# Fitting a minibinder to a Rickettsia cyclo-ligase

An exposed strand edge poses a chemical problem: its backbone needs hydrogen-bond partners, while the side chains around it need suitable company once water is displaced. On 5-formyltetrahydrofolate cyclo-ligase from Rickettsia, such an edge lay among aromatic rings, leucines and charged loops. A 72-residue minibinder approached it with its second strand, the following loop and its first helix. All structures and outcomes here were computed predictions, not measurements.

Target sequence: MGMTVIMNKQELRIYFKDLLIKTQEKITSGLVRHSLISKISHLLKKLEIQTVGLYYPLKYEINLLEITNLHPEIKFFLPKIIKNEIQYCPYHYKDSLALGNFKTFEPINNDLFIPELVIIPGLAFSSDGYRLGYGKGHFDQYLNNNPNILTAGVCLKEQLINNFPVESHDIKLKFVISV

Starting binder: QSVEYEIKLDQEEALELVEKIQELFEEEGSKGGSKVKFKFKPNDNRIIVTLNGKLSPEVEEKLKEIFEEAEQ

In silico complex, binder last:
Amino acid sequence: MGMTVIMNKQELRIYFKDLLIKTQEKITSGLVRHSLISKISHLLKKLEIQTVGLYYPLKYEINLLEITNLHPEIKFFLPKIIKNEIQYCPYHYKDSLALGNFKTFEPINNDLFIPELVIIPGLAFSSDGYRLGYGKGHFDQYLNNNPNILTAGVCLKEQLINNFPVESHDIKLKFVISV
Amino acid sequence: QSVEYEIKLDQEEALELVEKIQELFEEEGSKGGSKVKFKFKPNDNRIIVTLNGKLSPEVEEKLKEIFEEAEQ
């Protein structure tokens, strides 16, 4: 008899971090990146979005930054951590980024903006829109403070799960796009 | 004086380079003015390393080794 173990959020984070290490080649694949960008571009056009918050990709996140060259009519923004909170600052295709406090690169421009739609990474997503993050809560805090922002989670299909623990403060994303 | 190095590296390689250079400067301690800054152009896969101030010959030699290794 097989026993199904229900994982808590911390156990799921460990599981999906291991999964992402094993899928590194897929995460860095040009085919996967371009497929995801194509789906995102379709959504942006359909919704007539003019301002988009991207993310700066961590080691195991799909790098979407070339999308900034594909849509010159759209203003793109990258997050910066200011006083332990996410703020979005303008980013253009050829911009340099500066080293930030968490060994990540950040936009140099300090103009703050609230985008119409934000693209959000995570360790895992449910098909109904819940996101499992790294446990710091920065995106959840930002979205709670800015409830009118449209949200799109992005991931590999391997990062979709049907069930995981959802708490009352968890934010349900409007869209989840997988490849 | 300010010296600037530009190296073609993807994001992961650039972060590895940053770590090696930061460890070098941490090990050698502050020498009253030597500073390093990093900028990255993610769509060009290029990291820009800016050095301000005098470097000791030992630090300069180790830094050259780090850059040569990264450019292989």

## 1. p.Lys41Arg/p.Leu63Ser

Binder Lys41, on the second strand, rested against target Ser96, while binder Leu63, in the second helix, made no lasting target contact. With these changes, predicted binding rose, and the variant became the working design. Arg41 still lay on Ser96, Ser63 stayed clear, and binder Pro42 gained contact with target Tyr56. Neither change could be credited separately.

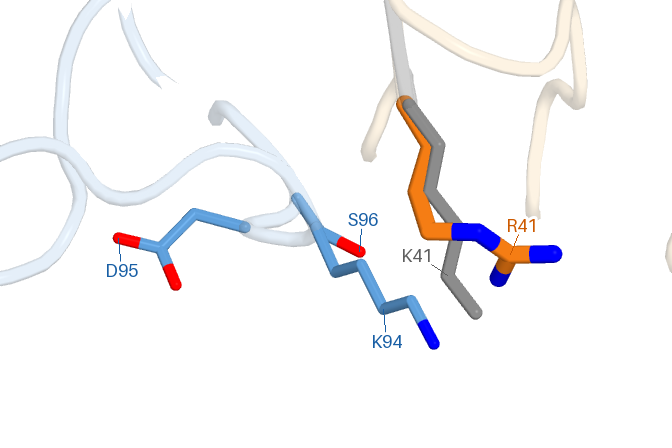
The p.Lys41Arg change near target Lys94, Asp95 and Ser96, with the old side chain gray, the new one orange and target residues blue. Each close-up shows one of several predicted models, with close polar atoms joined by dashes; the text goes by what most predictions agree on, which may be fewer bonds.

## 2. p.Gln11Leu/p.Phe40Tyr

Binder Gln11, in the first helix, hydrogen-bonded to target Tyr56 and the Pro57 backbone. Binder Phe40 touched target Phe105 and paired its backbone with Leu97. The modelled hold loosened, and the pair was dropped. Both new residues contacted target Tyr56 and Phe105, but the glutamine's bonds were gone, as was binder Asn43's bond to target Tyr91. Those polar losses may have outweighed the added packing.

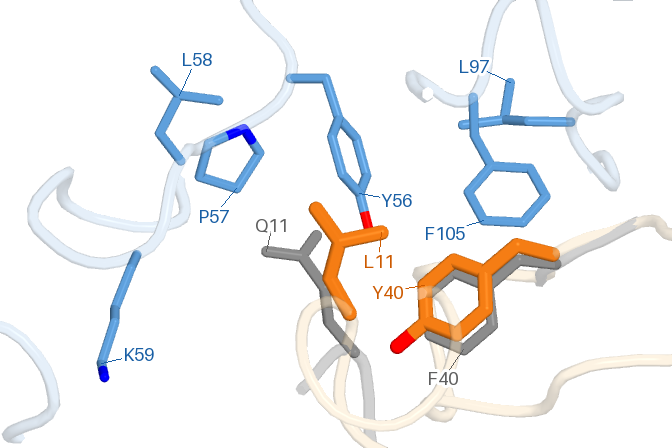
The p.Gln11Leu/p.Phe40Tyr changes beside target Tyr56, Pro57, Leu97 and Phe105.

## 3. p.Arg41Leu

Binder Arg41 lay against target Ser96. A leucine here severely hindered predicted binding, leaving no reliable bound arrangement, so arginine stayed. A long, positively charged side chain probably suited this polar loop, with target Asp95 nearby, better than a branched hydrocarbon did.

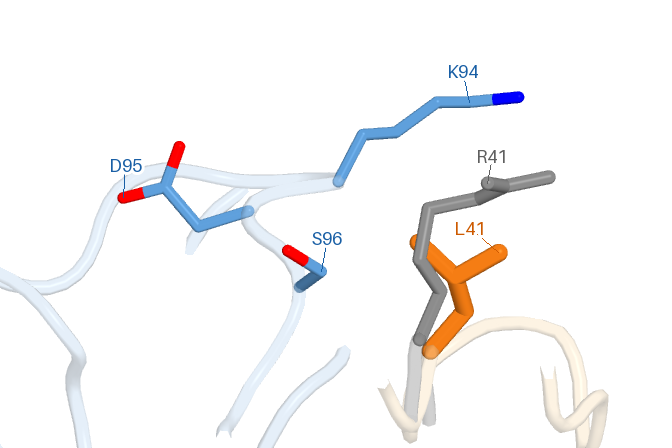
The p.Arg41Leu change near target Lys94, Asp95 and Ser96.

## 4. p.Pro42Met

Binder Pro42, in the loop after the second strand, nestled against target Tyr56, Leu65 and Leu97. With methionine, computed binding deteriorated sharply, and proline was retained. The variant could not be placed with confidence. Methionine is also hydrophobic, so the missing ingredient may have been proline's compact shape or its restraint on the backbone.

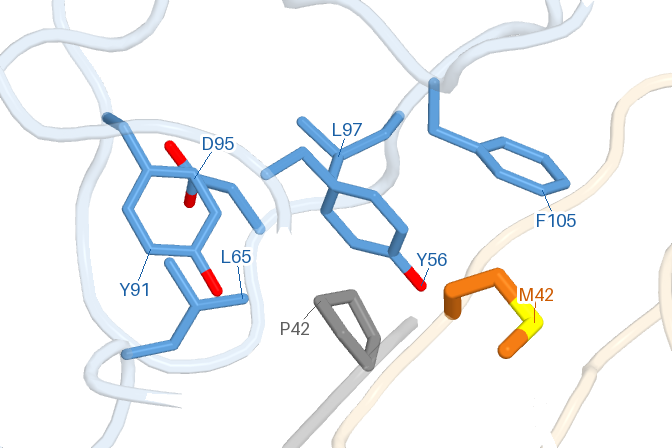
The p.Pro42Met change among target Tyr56, Leu65, Tyr91 and Leu97.

## 5. p.Leu15Asn

Binder Leu15, in the first helix, touched target Lys103 and Phe105. With asparagine, predicted binding rose, and the change was carried forward. Asn15 lay against target Tyr56 and hydrogen-bonded to it and to the Pro57 backbone, while binder Val18 settled onto target Leu99 and Phe105. Binder Gln11 lost its bond to Tyr56, and binder Glu12 its salt bridge to target Lys59. The short amide apparently anchored the helix well enough to repay both losses.

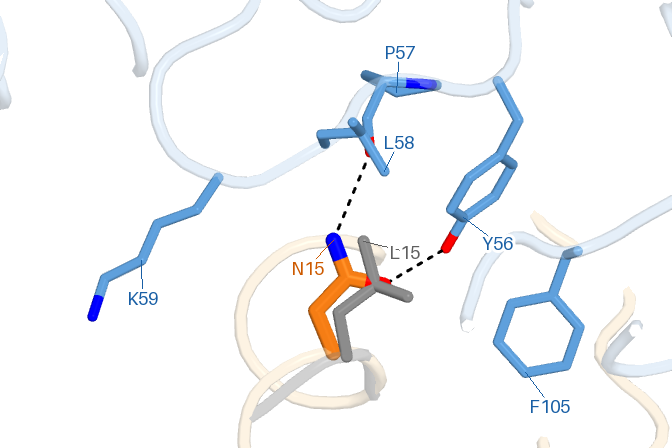
The p.Leu15Asn change near target Tyr56, Pro57 and Phe105, with the old binder laid onto the new pose.

## 6. p.Pro42Asn

Binder Pro42 now sat against target Leu65 and Leu97. With asparagine, the modelled hold weakened drastically, and the change was discarded. No dependable complex emerged. Asparagine often suits turns, but here it probably freed the backbone while offering a polar group to the target's leucines.

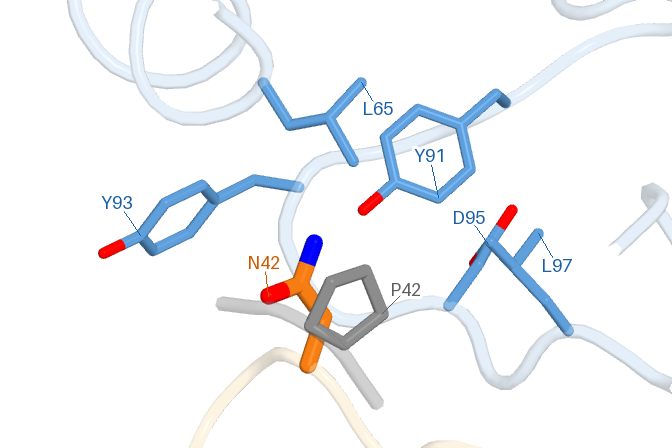
The p.Pro42Asn change near target Leu65, Tyr91 and Leu97, with the variant laid onto the earlier design's pose.

## 7. p.Gln22Tyr/p.Phe40Met

Binder Gln22, in the first helix, only grazed target Leu99 and Lys103, while binder Phe40 lay against target Tyr56 and Phe105. The pair hindered predicted binding and was set aside. Tyr22 engaged Leu99 and Lys103 more fully, and Met40 kept the phenylalanine's partners, including the backbone bond to target Leu97. The contacts did not explain the decline.

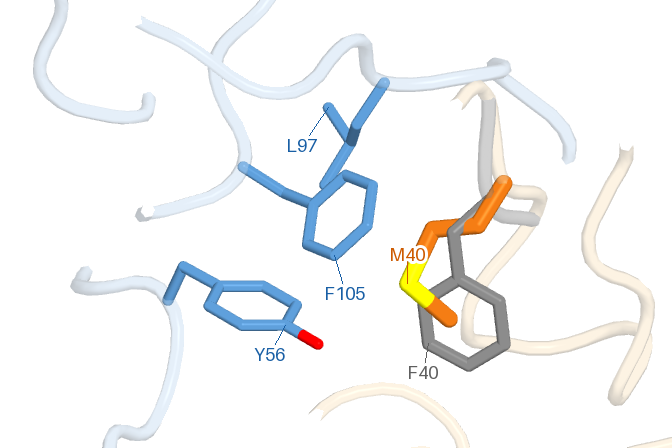
The p.Phe40Met change beside target Tyr56, Leu97 and Phe105.

## 8. p.Lys39Phe

Binder Lys39, on the second strand, brushed target Leu97, Ala98, Phe105 and Ile108. With phenylalanine, computed binding deteriorated, so lysine stayed. The ring lay on Ala98 and Ile108, but binder Asn15 lost its packing against target Tyr56 and its bond to the Pro57 backbone. Accommodating the rigid ring may have disturbed the helix's seating.

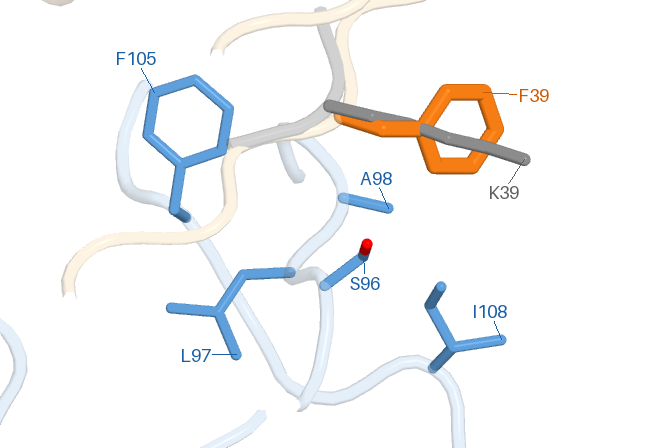
The p.Lys39Phe change near target Ser96, Ala98 and Ile108.

## 9. p.Pro42Ala

Alanine replaced binder Pro42, which contacted target Leu65 and Leu97. Predicted binding dropped steeply, with no trustworthy placement, and the working design stood. Since a small nonpolar residue fared as poorly as methionine and asparagine, neither excess bulk nor polarity was a sufficient explanation. The common loss was the ring, which plausibly both shaped the loop and fitted against the leucines.

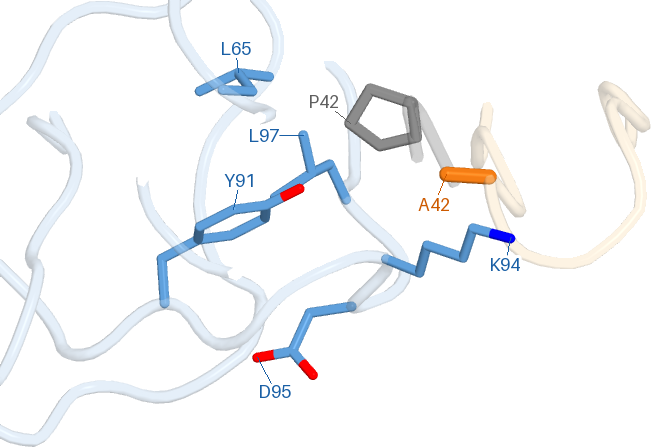
The p.Pro42Ala change near target Leu65, Tyr91 and Leu97.

## 10. p.Gln11Leu

Binder Gln11 lay on target Tyr56 and Pro57 and still bonded to the Pro57 backbone. With leucine, the modelled hold tightened, and this became the working design. Leu11 kept the packing and gave up the bond. With binder Asn15 now serving those polar groups, a hydrocarbon probably made a better cover for the rings. Variant 2 had lacked Asn15 and also carried Tyr40, either of which could account for its different result.

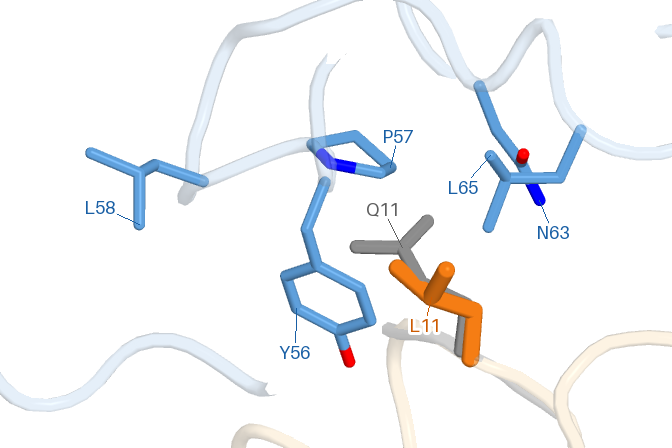
The p.Gln11Leu change beside target Tyr56, Pro57 and Leu65.

## 11. p.Lys39Glu/p.Phe40Asn

Binder Lys39 skimmed target Leu97, Phe105 and Ile108, and binder Phe40 contacted target Tyr56 and Phe105. The pair was roughly neutral for predicted binding and was not adopted. Glu39 hydrogen-bonded to target Ser96, while Asn40 bonded to Tyr56, touched Phe105 and preserved the backbone pairing with target Leu97. The new polar contacts may have offset the lost aromatic packing.

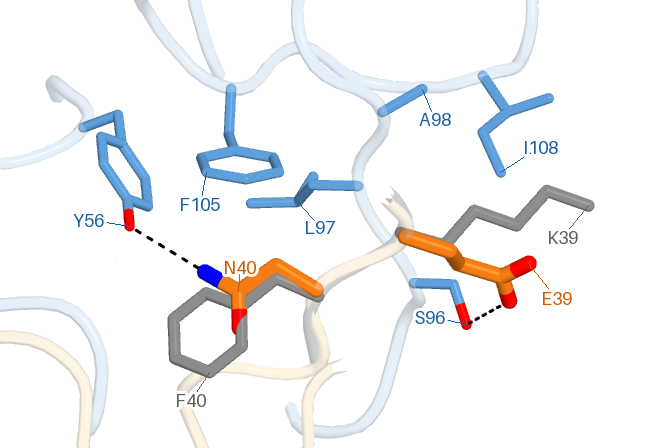
The p.Lys39Glu/p.Phe40Asn changes near target Tyr56, Ser96, Leu97 and Phe105.

## 12. p.Val18Tyr/p.Asn43Trp

Binder Val18, in the first helix, touched target Leu99 and Phe105. Binder Asn43, in the loop, hydrogen-bonded to target Tyr91 and the backbones of Leu65 and Tyr93. Computed binding deteriorated greatly, and both changes were rejected. No credible complex remained to inspect. Either large ring could have crowded a space fitted to a smaller residue.

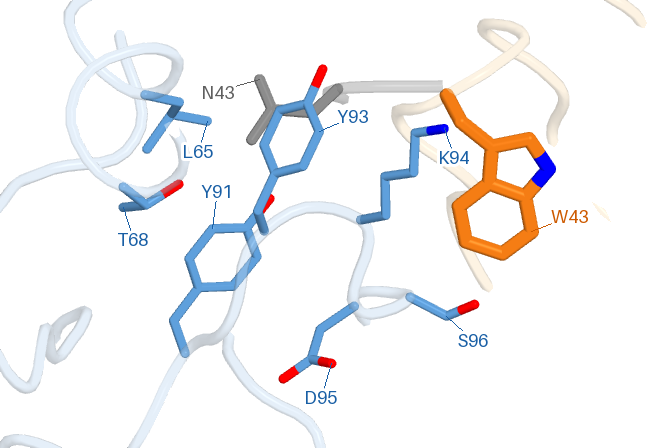
The p.Asn43Trp change near target Leu65, Tyr91 and Tyr93.

## 13. p.Pro42Ile/p.Asn43Trp

Binder Pro42 contacted target Leu65 and Leu97, and binder Asn43 bonded around target Leu65, Tyr91 and Tyr93. Predicted binding fell heavily, so the original loop stayed. The binder shifted: Ile42 paired its backbone with target Leu97, Trp43 lay on target Ser96, and binder Phe38 lost its backbone bond to target Leu99. The strand had apparently slipped out of register, though neither change could be blamed alone.

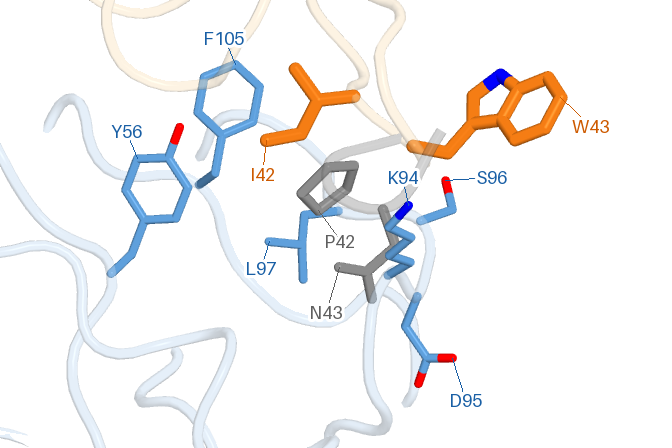
The p.Pro42Ile/p.Asn43Trp changes near target Tyr56, Ser96, Leu97 and Phe105, with the old binder laid onto the new pose.

## 14. p.Leu11Lys

Binder Leu11 covered target Tyr56 and Pro57. With lysine, the modelled hold loosened, and leucine was kept. Lys11 retained that packing and bonded to the backbones of target Pro57 and Leu58. However, binder Asn15 lost its grip on Tyr56, and binder Glu12 left target Thr28. The new bonds seemed to come at the expense of a more useful neighbour.

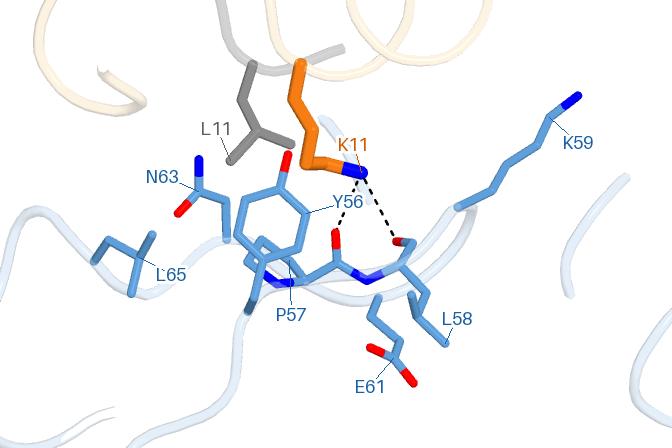
The p.Leu11Lys change beside target Tyr56, Pro57 and Leu58.

## 15. p.Lys39Leu

Binder Lys39 made only glancing contact with target Leu97, Phe105 and Ile108. Leucine left predicted binding about the same and was not carried forward. Leu39 touched target Ser96, while binder Phe38 lost its backbone bond to target Leu99. Together with the phenylalanine and glutamate variants, this suggested that added contact at position 39 bought little.

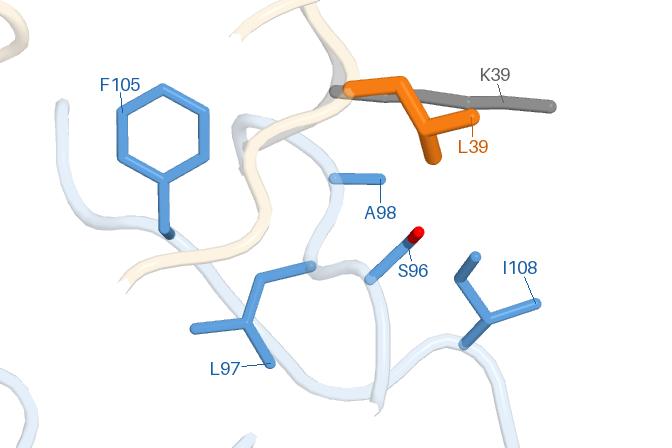
The p.Lys39Leu change near target Ser96, Ala98 and Ile108.

## 16. p.Gln22Leu/p.Asn43Ala

Binder Gln22 grazed target Leu99 and Lys103, while binder Asn43 hydrogen-bonded to target Tyr91 and the Leu65 and Tyr93 backbones. Computed binding improved, and both changes were kept. Leu22 lay against Lys103, Ala43 against target Tyr93 and Lys94, and binder Arg41 also reached Lys94. The asparagine's bonds were dispensable in this pairing, perhaps because they barely repaid the cost of shedding water. Leucine may also have suited the lysine's hydrocarbon stem, but the contributions could not be separated.

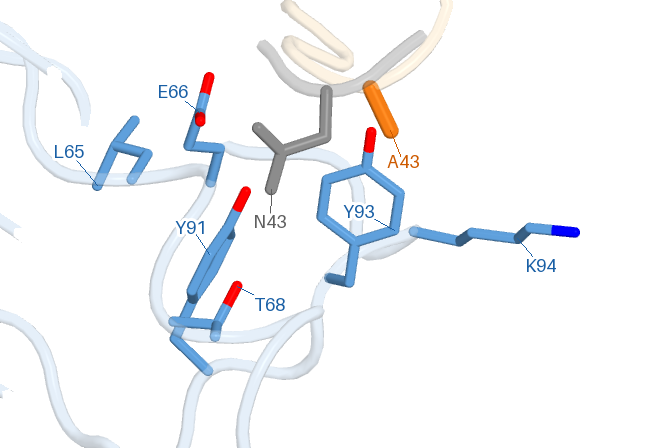
The p.Asn43Ala change near target Leu65, Tyr91, Tyr93 and Lys94.

## The final design and what the target wants

Variant 16 was the best overall, with a confidently modelled interface and far better predicted binding than the start. It carried p.Gln11Leu/p.Leu15Asn/p.Gln22Leu/p.Lys41Arg/p.Asn43Ala/p.Leu63Ser.

Final binder: QSVEYEIKLDLEEANELVEKILELFEEEGSKGGSKVKFKFRPADNRIIVTLNGKLSPEVEEKSKEIFEEAEQ

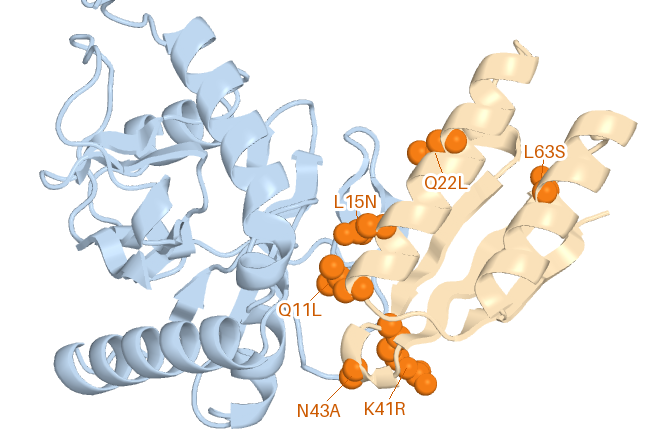
The whole final complex, with the target pale blue, the binder pale orange and side chains differing from the start shown as orange spheres.

The predictions favored a strand held in register, with the backbones of binder Phe38 and Phe40 paired to target Leu99 and Leu97 and both rings against target Phe105. No variant replacing Phe40 improved on it, although asparagine was tolerated alongside Glu39. Beyond these, the preference was for a long, positive side chain at binder position 41, proline at 42 against target Leu65 and Leu97, and probably a small residue at 43.

On the binder's first helix, the predictions favored a short amide at 15, bonding to target Tyr56 and the Pro57 backbone, with leucine at 11 covering their rings. Val18 and Leu22 extended the nonpolar contact toward target Leu99, Phe105 and Lys103, though neither was tested alone.

The computed results argued most strongly against replacing binder Pro42, putting leucine at 41, or using combinations with tryptophan at 43. They also disfavored phenylalanine at 39 and lysine at 11, each of which gained contacts of its own while disturbing those of binder Asn15.